# Refining a minibinder against the protease Prp

One glutamate stands out on the ribosomal processing cysteine protease Prp from *Aminomonas paucivorans*. It sits amid the acidic side chains of a helix, and arginines from a 79-residue minibinder converge on it. All structures and binding changes here are computed by a model, not measured.

Target sequence: MTSVRLFLEAGELVGLEAQGHAGFAPRGRDIVCAAVSVLVQTLELGMEDVIREPSLRIQCDPRKALRRVIWKRSDDPRVTALGETIRLALKAVAEAHPKQVCIVEVERDEANS

Starting binder: SEEEELAEAREELVEAYMRFLRRRVRRRAREGQDPENVILRMLMSAEPIARYIAGYDDEDIEEALEELEEDLREIVEEN

This is the structural model for those sequences.
């Protein structure tokens, strides 16, 4: 089972956290876990190497198979487009494979600015 | 055979992905980022590709990641 938490502010993606039970997945589930991993890594690549978003923070914990990618809400339309694209792709994978991928969206309605 | 061709394709994918990760570290090293964090991130990126797509067992993964780590440390030390 791969767990993905999507962090939203006013409906806009501002980060995600992916965590898996890697090493216990059957072969049939390997492709789904790989797909989630590639999508998360693609988000990271776009934010870090293409857009170069200055608020980007990336954290990894190999013991938990955890990767967290977060940024501050941005007016940059490239950030919005990338975030929405990856969010939709992850949700499509989870919809197709609900036994292997669990997605939770966490709305952060903290600032009324 | 189809099985042999698939196994070769999966190995080629892992090798290509690791080449991509090496190129990515070269860009990061020039930017002066924390090398230990960058190396860790790249190893955690390679593992699921080798394990879940290419079907590497634990021994093959350990060997592949050790080789990758050595290469990444060498790249970082060049800067």
């Amino acid at each position: 089972m791969t767990s993905v938490r999507l962090f939203l502010e006013a409906g806009e993606l501002v980060g995600l956290e992916a965590q898996g039970h890697a090493g216990f997945a059957p072969r049939g589930r390997d492709i789904v876990c790989a797909a989630v991993s590639v999508l998360v890594q693609t988000l990271e690549l776009g934010m870090e190497d293409v857009i170069r978003e200055p608020s980007l923070r990336i954290q990894c914990d190999p013991r938990k198979a955890l990767r967290r990618v977060i940024w501050k809400r941005s007016d940059d339309p490239r950030v919005t487009a990338l975030g929405e694209t990856i969010r939709l792709a992850l949700k499509a994978v989870a919809e197709a494979h609900p036994k292997q991928v669990c997605i939770v969206e966490v709305e952060r309605d903290e600032a009324n600015s | 055979s189809e099985e042999e061709e698939l196994a070769e394709a999966r190995e080629e994918l892992v090798e290509a992905y690791m080449r991509f990760l090496r190129r990515r570290v070269r860009r990061r090293a020039r930017e002066g980022q924390d090398p230990e964090n960058v190396i860790l991130r790249m190893l955690m990126s390679a593992e699921p590709i080798a394990r879940y797509i290419a079907g590497y067992d634990d021994e093959d993964i350990e060997e592949a990641l050790e080789e990758l780590e050595e290469d990444l440390r060498e790249i970082v030390e060049e800067n």

That glutamate is the target's Glu48, flanked by Glu44 and Asp49. The binder meets the site mainly through its first two helices. Each step mutates the best design so far and is judged against it. Mutated residues always belong to the binder, and their contact partners to the target.

## Step 1: Leu40 to Glu

Leu40, in helix 2, packs against the target's Pro62. Per the model, glutamate here probably lowers affinity, and the mutation is dropped. No reliable pose emerges, but a charged group may be a poor partner for the nonpolar proline ring.

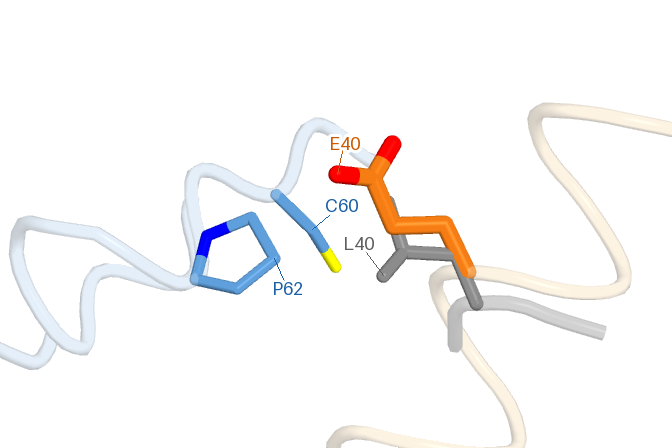
Leu40 to Glu near Cys60 and Pro62, with the old side chain gray, the new one orange and target residues blue. In every panel, a dashed line is a polar contact in that particular model; the discussion ignores those that don't recur across predictions.

## Step 2: Arg28 to Leu

Arg28, in helix 1, forms salt bridges with the target's Glu48 and Asp49. The model suggests that leucine leaves affinity lower than before, so arginine stays. The pose is uncertain, though losing a positive charge beside these acids is a plausible cost.

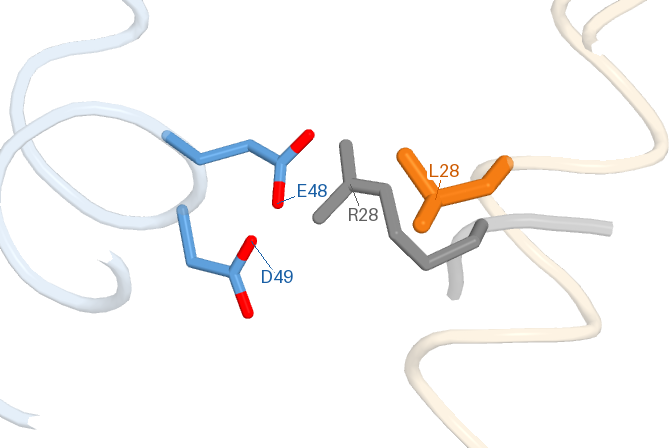
Arg28 to Leu beside the target's Glu48 and Asp49.

## Step 3: Arg28 to Lys, Tyr52 to Phe

Arg28 changes along with Tyr52, which rests on the target's Asp30 and Cys33 from helix 2. This variant should bind about as well as the best design so far, and is not adopted. Lys28 keeps both salt bridges, while Phe52 adds contact with His21 and Ala34. Preserving the charge and the ring seems to change little.

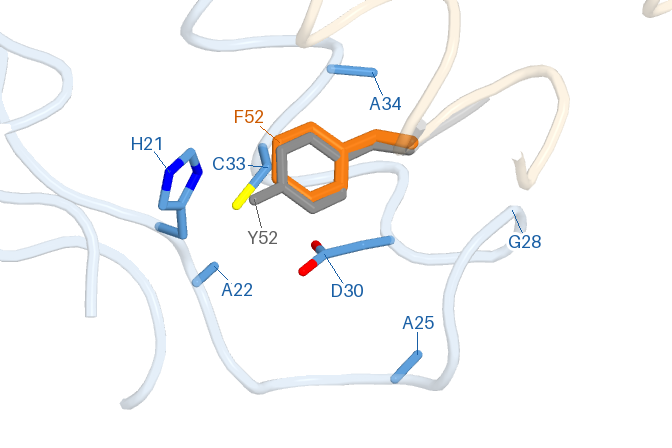
Tyr52 to Phe among the target's His21, Asp30, Cys33 and Ala34.

## Step 4: Arg28 to Leu, Gln33 to Lys, Pro35 to Ala, Tyr52 to Asn

Besides Arg28 and Tyr52, this step alters Gln33, a loop residue grazing the target's Glu48, and Pro35, which has no stable contact. The set is classed as affinity-enhancing in the prediction, and all four mutations carry forward.

Leu28 lies against Glu48, Lys33 forms a salt bridge with it, and Asn52 touches Asp30 and Ala34. Lys33 may replace the charge lost at position 28, which would explain why leucine is now tolerated, but no mutation can be credited individually.

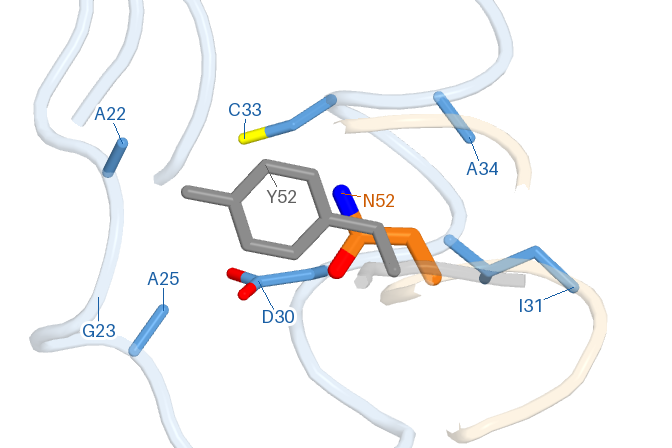
Tyr52 to Asn near the target's Asp30, Cys33 and Ala34.

## Step 5: Phe20 to Leu, Leu28 to Phe, Arg51 to Glu

Phe20 in helix 1 covers the target's Leu45, Leu28 meets Glu48, and Arg51 in helix 2 brushes Gly23. Per the model, the trio probably lowers affinity sharply, and it is discarded. With no dependable pose, reduced hydrophobic cover, crowding and charge reversal all remain possible causes.

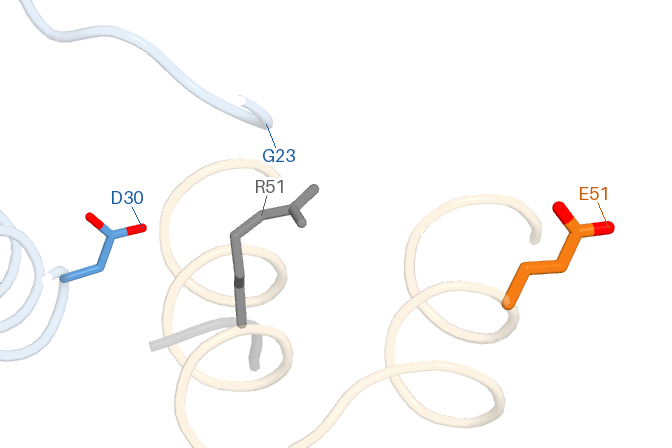
Arg51 to Glu, overlaid on the earlier pose, near the target's Gly23 and Asp30.

## Step 6: Glu31 to Pro

Glu31, in helix 1, pairs with the target's Arg52. The model suggests that proline leaves affinity far lower, so glutamate remains. The complex cannot be placed with confidence. Proline removes the charge and lacks the backbone hydrogen a helix needs, and either could matter.

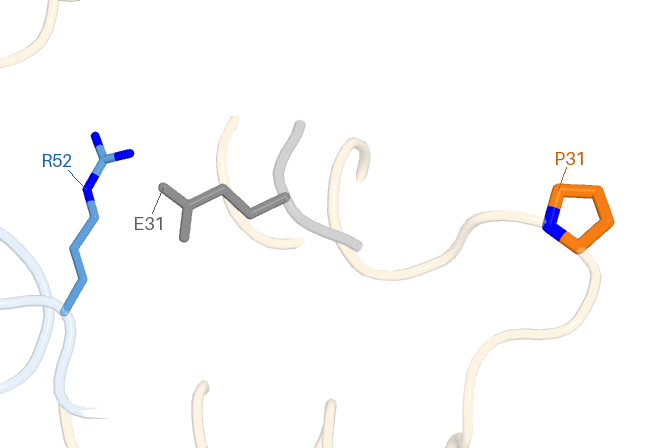
Glu31 to Pro, overlaid on the earlier pose, opposite the target's Arg52.

## Step 7: Lys33 to Asn, Asn37 to Asp, Arg41 to Ser, Arg51 to Leu

Lys33 pairs with the target's Glu48, while Asn37 and Arg51 skim Ile58 and Gly23. Arg41, in helix 2, bridges Glu44 and Glu48, leans on Ile58 and Cys60, and makes a backbone hydrogen bond with Arg67. The variant should bind much less tightly and is set aside. Its pose is unresolved, but stripping positive charge and adding an acid probably suits this acidic site badly.

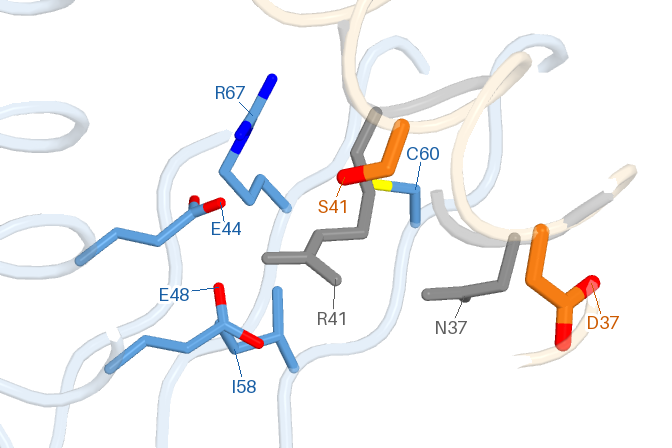
Arg41 to Ser and Asn37 to Asp, overlaid on the earlier pose, near the target's Glu44, Glu48 and Ile58.

## Step 8: Ser45 to Asp

Ser45, in helix 2, hydrogen-bonds with the target's Gln41 and Arg67. The prediction classes aspartate as affinity-enhancing, and it is kept. Asp45 still contacts Gln41 and now forms a salt bridge with Arg67. That pairing apparently outweighs both the nearby negative charge of Glu44 and the loss of binder Arg24's bridge to it.

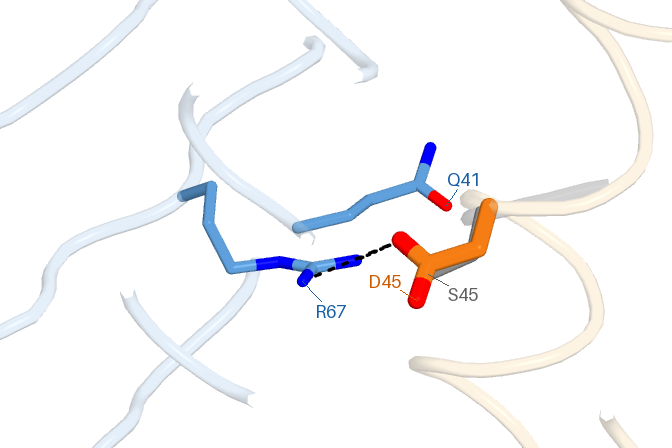
Ser45 to Asp beside the target's Gln41 and Arg67.

## Step 9: Tyr17 to Gln

Tyr17, in helix 1, hydrogen-bonds to the target's Gln41. Per the model, glutamine probably causes a large drop in affinity, so tyrosine stays. Gln17 scarcely reaches Gln41, suggesting that the bond needs tyrosine's length and rigidity as well as a polar tip.

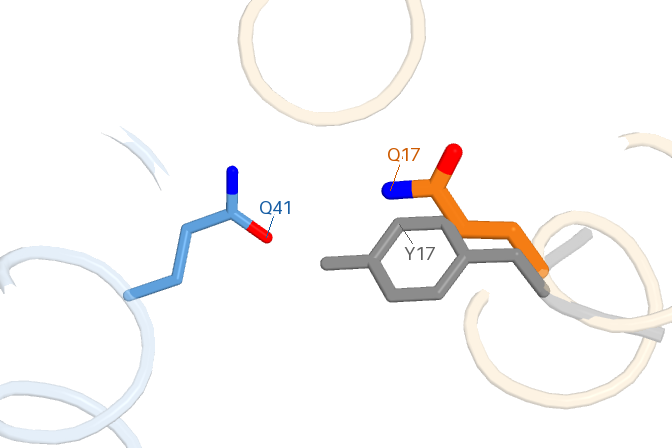
Tyr17 to Gln opposite the target's Gln41.

## Step 10: Arg24 to Lys, Arg51 to Ala

Arg24, in helix 1, lies on the target's Leu45 and bridges Glu48 and Asp49, whereas Arg51 only grazes Gly28. The model suggests that the pair leaves affinity much lower, and neither is retained. There is no trustworthy pose. Lysine may be unable to span two acids as arginine's broad tip does, though Ala51 could also contribute.

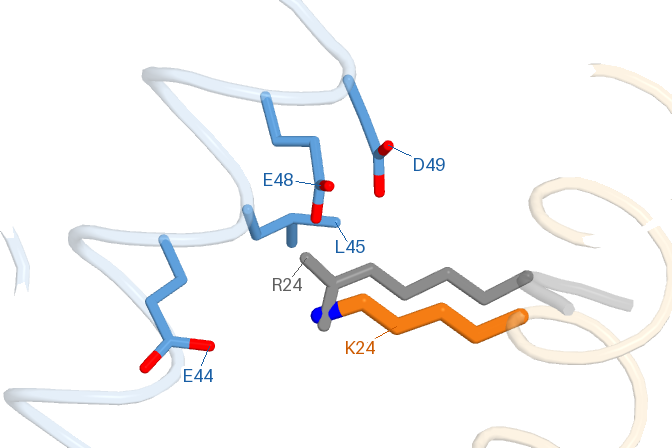
Arg24 to Lys among the target's Glu44, Leu45, Glu48 and Asp49.

## Step 11: Arg24 to Lys, Glu47 to Gln, Arg51 to Ile

The same arginines change, together with Glu47, a helix 2 residue without lasting target contact. This variant should bind far less tightly and is not kept. Again no pose is convincing. Because both Lys24 variants also lose Arg51, the two effects cannot be separated.

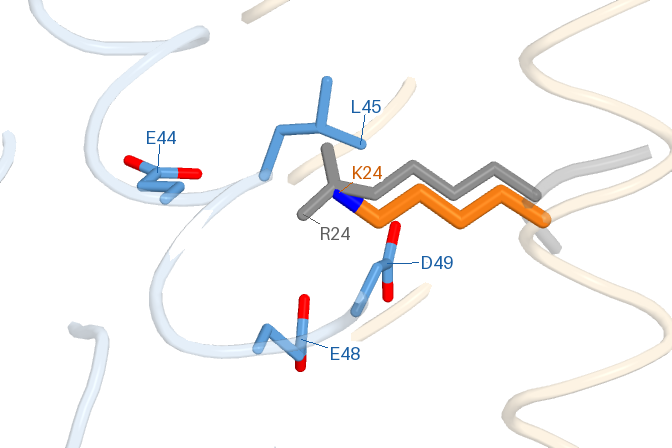
Arg24 to Lys near the target's Leu45, Glu48 and Asp49.

## Step 12: Leu40 to Glu

In the current design, Leu40 touches the target's Cys60 and Pro62. Glutamate is classed as affinity-reducing in the prediction, and leucine stays. Glu40 keeps only the Pro62 contact and finds no salt bridge, so it seems to give up nonpolar packing for little return.

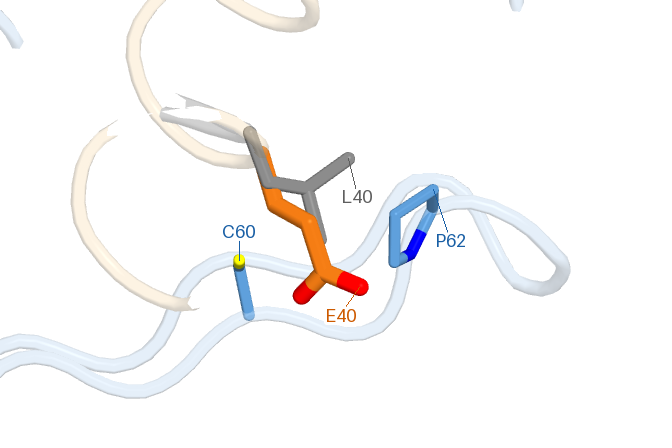
Leu40 to Glu beside the target's Cys60 and Pro62.

## Step 13: Leu28 to Lys, Asn37 to Gln, Arg41 to Ser

Leu28 rests on the target's Glu48, Asn37 now hydrogen-bonds to the backbone of Ile58, and Arg41 links the acidic helix to the neighbouring strands. Per the model, these mutations probably lower affinity greatly, and they are dropped. No clear pose results. Lys28 was tolerated earlier, so suspicion falls on the other two, especially serine, which is too short to replace Arg41's contacts.

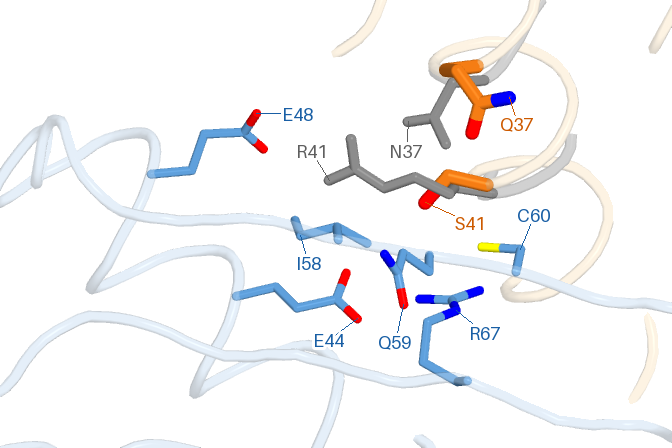
Arg41 to Ser and Asn37 to Gln near the target's Glu44, Glu48, Ile58 and Arg67.

## Step 14: Ile53 to Phe

Ile53, in helix 2, sits against the target's Ala34. The model suggests that phenylalanine leaves affinity lower, so isoleucine remains. Phe53 touches both Ala34 and Val38. The added contact does not explain the loss, though the ring may fit awkwardly.

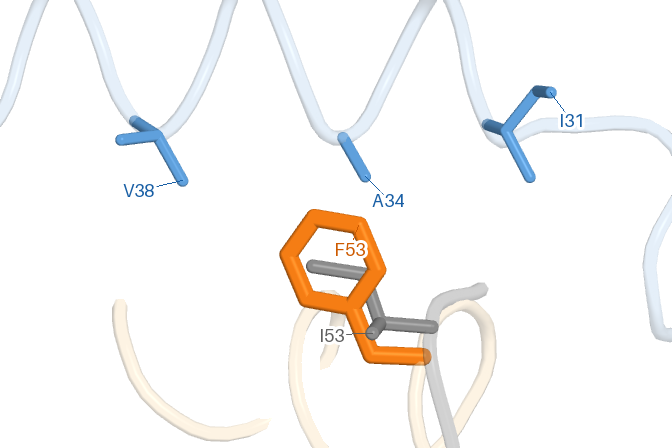
Ile53 to Phe near the target's Ile31, Ala34 and Val38.

## Step 15: Arg10 to Ala, Pro48 to Val

Arg10, in helix 1, has no persistent target contact, and Pro48, in helix 2, touches the target's Ser37. The variant should bind more tightly, and both mutations carry forward. Val48 reaches Ala34 as well as Ser37, although binder Lys33 loses its salt bridge and Asp45 its backbone bond to Gln41. Better packing and a more regular helix are plausible reasons, but Ala10 may share the credit.

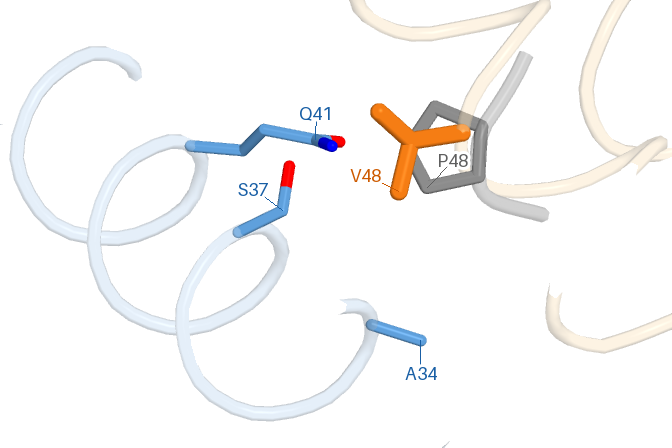
Pro48 to Val against the target's Ala34, Ser37 and Gln41.

## Step 16: Arg27 to Gln, Leu40 to Met, Ile53 to Met, Asp58 to Glu

Arg27, in helix 1, pairs with the target's Asp49. Leu40 covers Cys60 and Pro62, Ile53 meets Ala34 and Arg29, and Asp58 in helix 3 has no regular partner. The prediction classes the set as strongly affinity-reducing, and it is discarded. Met40 preserves leucine's contacts, but Gln27 loses the salt bridge and Met53 no longer holds the target. Those two losses are the likeliest causes.

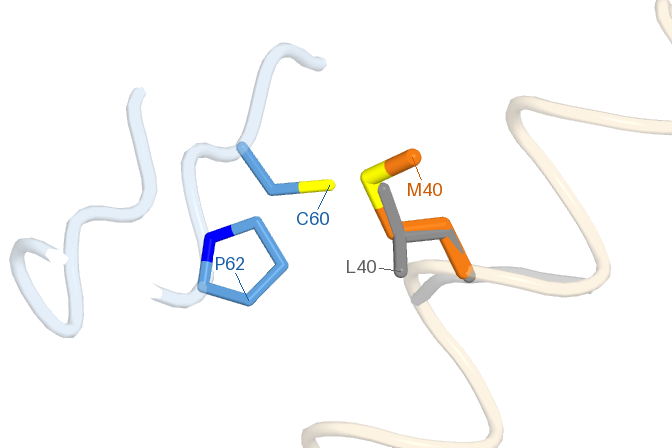
Leu40 to Met beside the target's Cys60 and Pro62.

## Step 17: Arg27 to Leu, Arg41 to Lys, Asp45 to Asn

All three original residues form salt bridges: Arg27 with the target's Asp49, Arg41 with Glu44 and Glu48, and Asp45 with Arg67. Per the model, the combination probably lowers affinity steeply, so none is adopted. The pose is unreliable, but neutralizing two charges and shortening a third side chain could unravel this network.

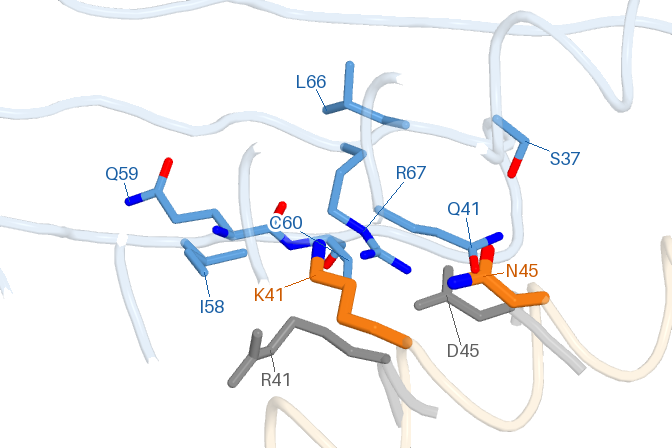
Arg41 to Lys and Asp45 to Asn, overlaid on the earlier pose, near the target's Gln41, Ile58, Cys60 and Arg67.

## Step 18: Val38 to Leu, Leu40 to Glu, Ala50 to Leu

Within helix 2, Leu40 touches the target's Cys60 and Pro62, while Val38 and Ala50 make no steady contact. The model suggests that the trio leaves affinity higher, and all three are kept.

Glu40 touches only Cys60, and neither new leucine engages the target. Elsewhere, binder Lys33 regains its bridge to Glu48, and Asn52 bonds to the backbone of Asp30. Since Glu40 alone was unfavorable in earlier designs, the leucines may compensate by adjusting the binder's fold, though that is untested.

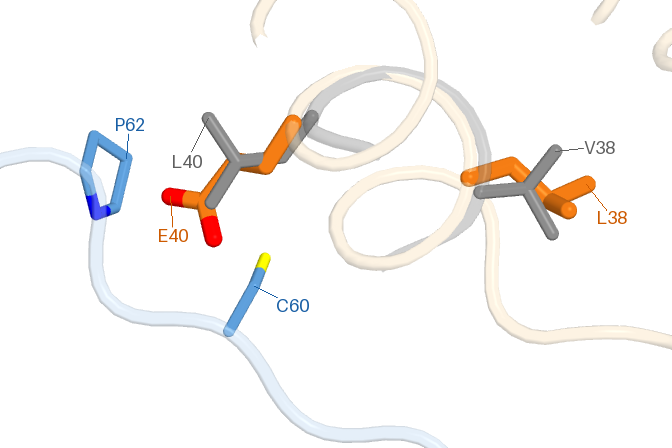
Leu40 to Glu and Val38 to Leu, with the target's Cys60 and Pro62.

## The resulting design

The best design overall combines steps 4, 8, 15 and 18. It is predicted to bind far more tightly than the start, with a confidently modelled interface.

Final binder: SEEEELAEAAEELVEAYMRFLRRRVRRLAREGKDAENLIERMLMDAEVILRNIAGYDDEDIEEALEELEEDLREIVEEN

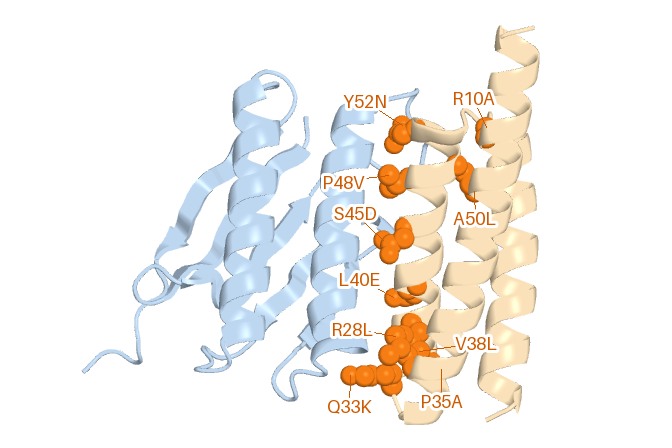
The final complex, with the target pale blue, the binder pale orange and side chains that differ from the start as orange spheres.

## What this target wants

The predictions favor positive charge facing the target's Glu44, Glu48 and Asp49, supplied by binder Arg24, Arg27, Arg41 and Lys33. Every variant replacing one of those arginines fares much worse, though always alongside other mutations. The same holds for Arg51, despite its slight contact. Binder acids suit the target's arginines: Asp45 for Arg67, and Glu31 for Arg52.

Around these charges, the model favors Tyr17 reaching the target's Gln41, Phe20 covering Leu45, and Met44 lying across Cys60 to Ala65. Compact, branched Val48 and Ile53 suit the surface around Ala34, while Asn37 and Asn52 bond to the target's backbone.

The predictions argue against proline at binder position 31, glutamine at 17 and phenylalanine at 53. Leu28 and Glu40 are unfavorable when introduced alone, so they are best carried with the mutations that accompany them here.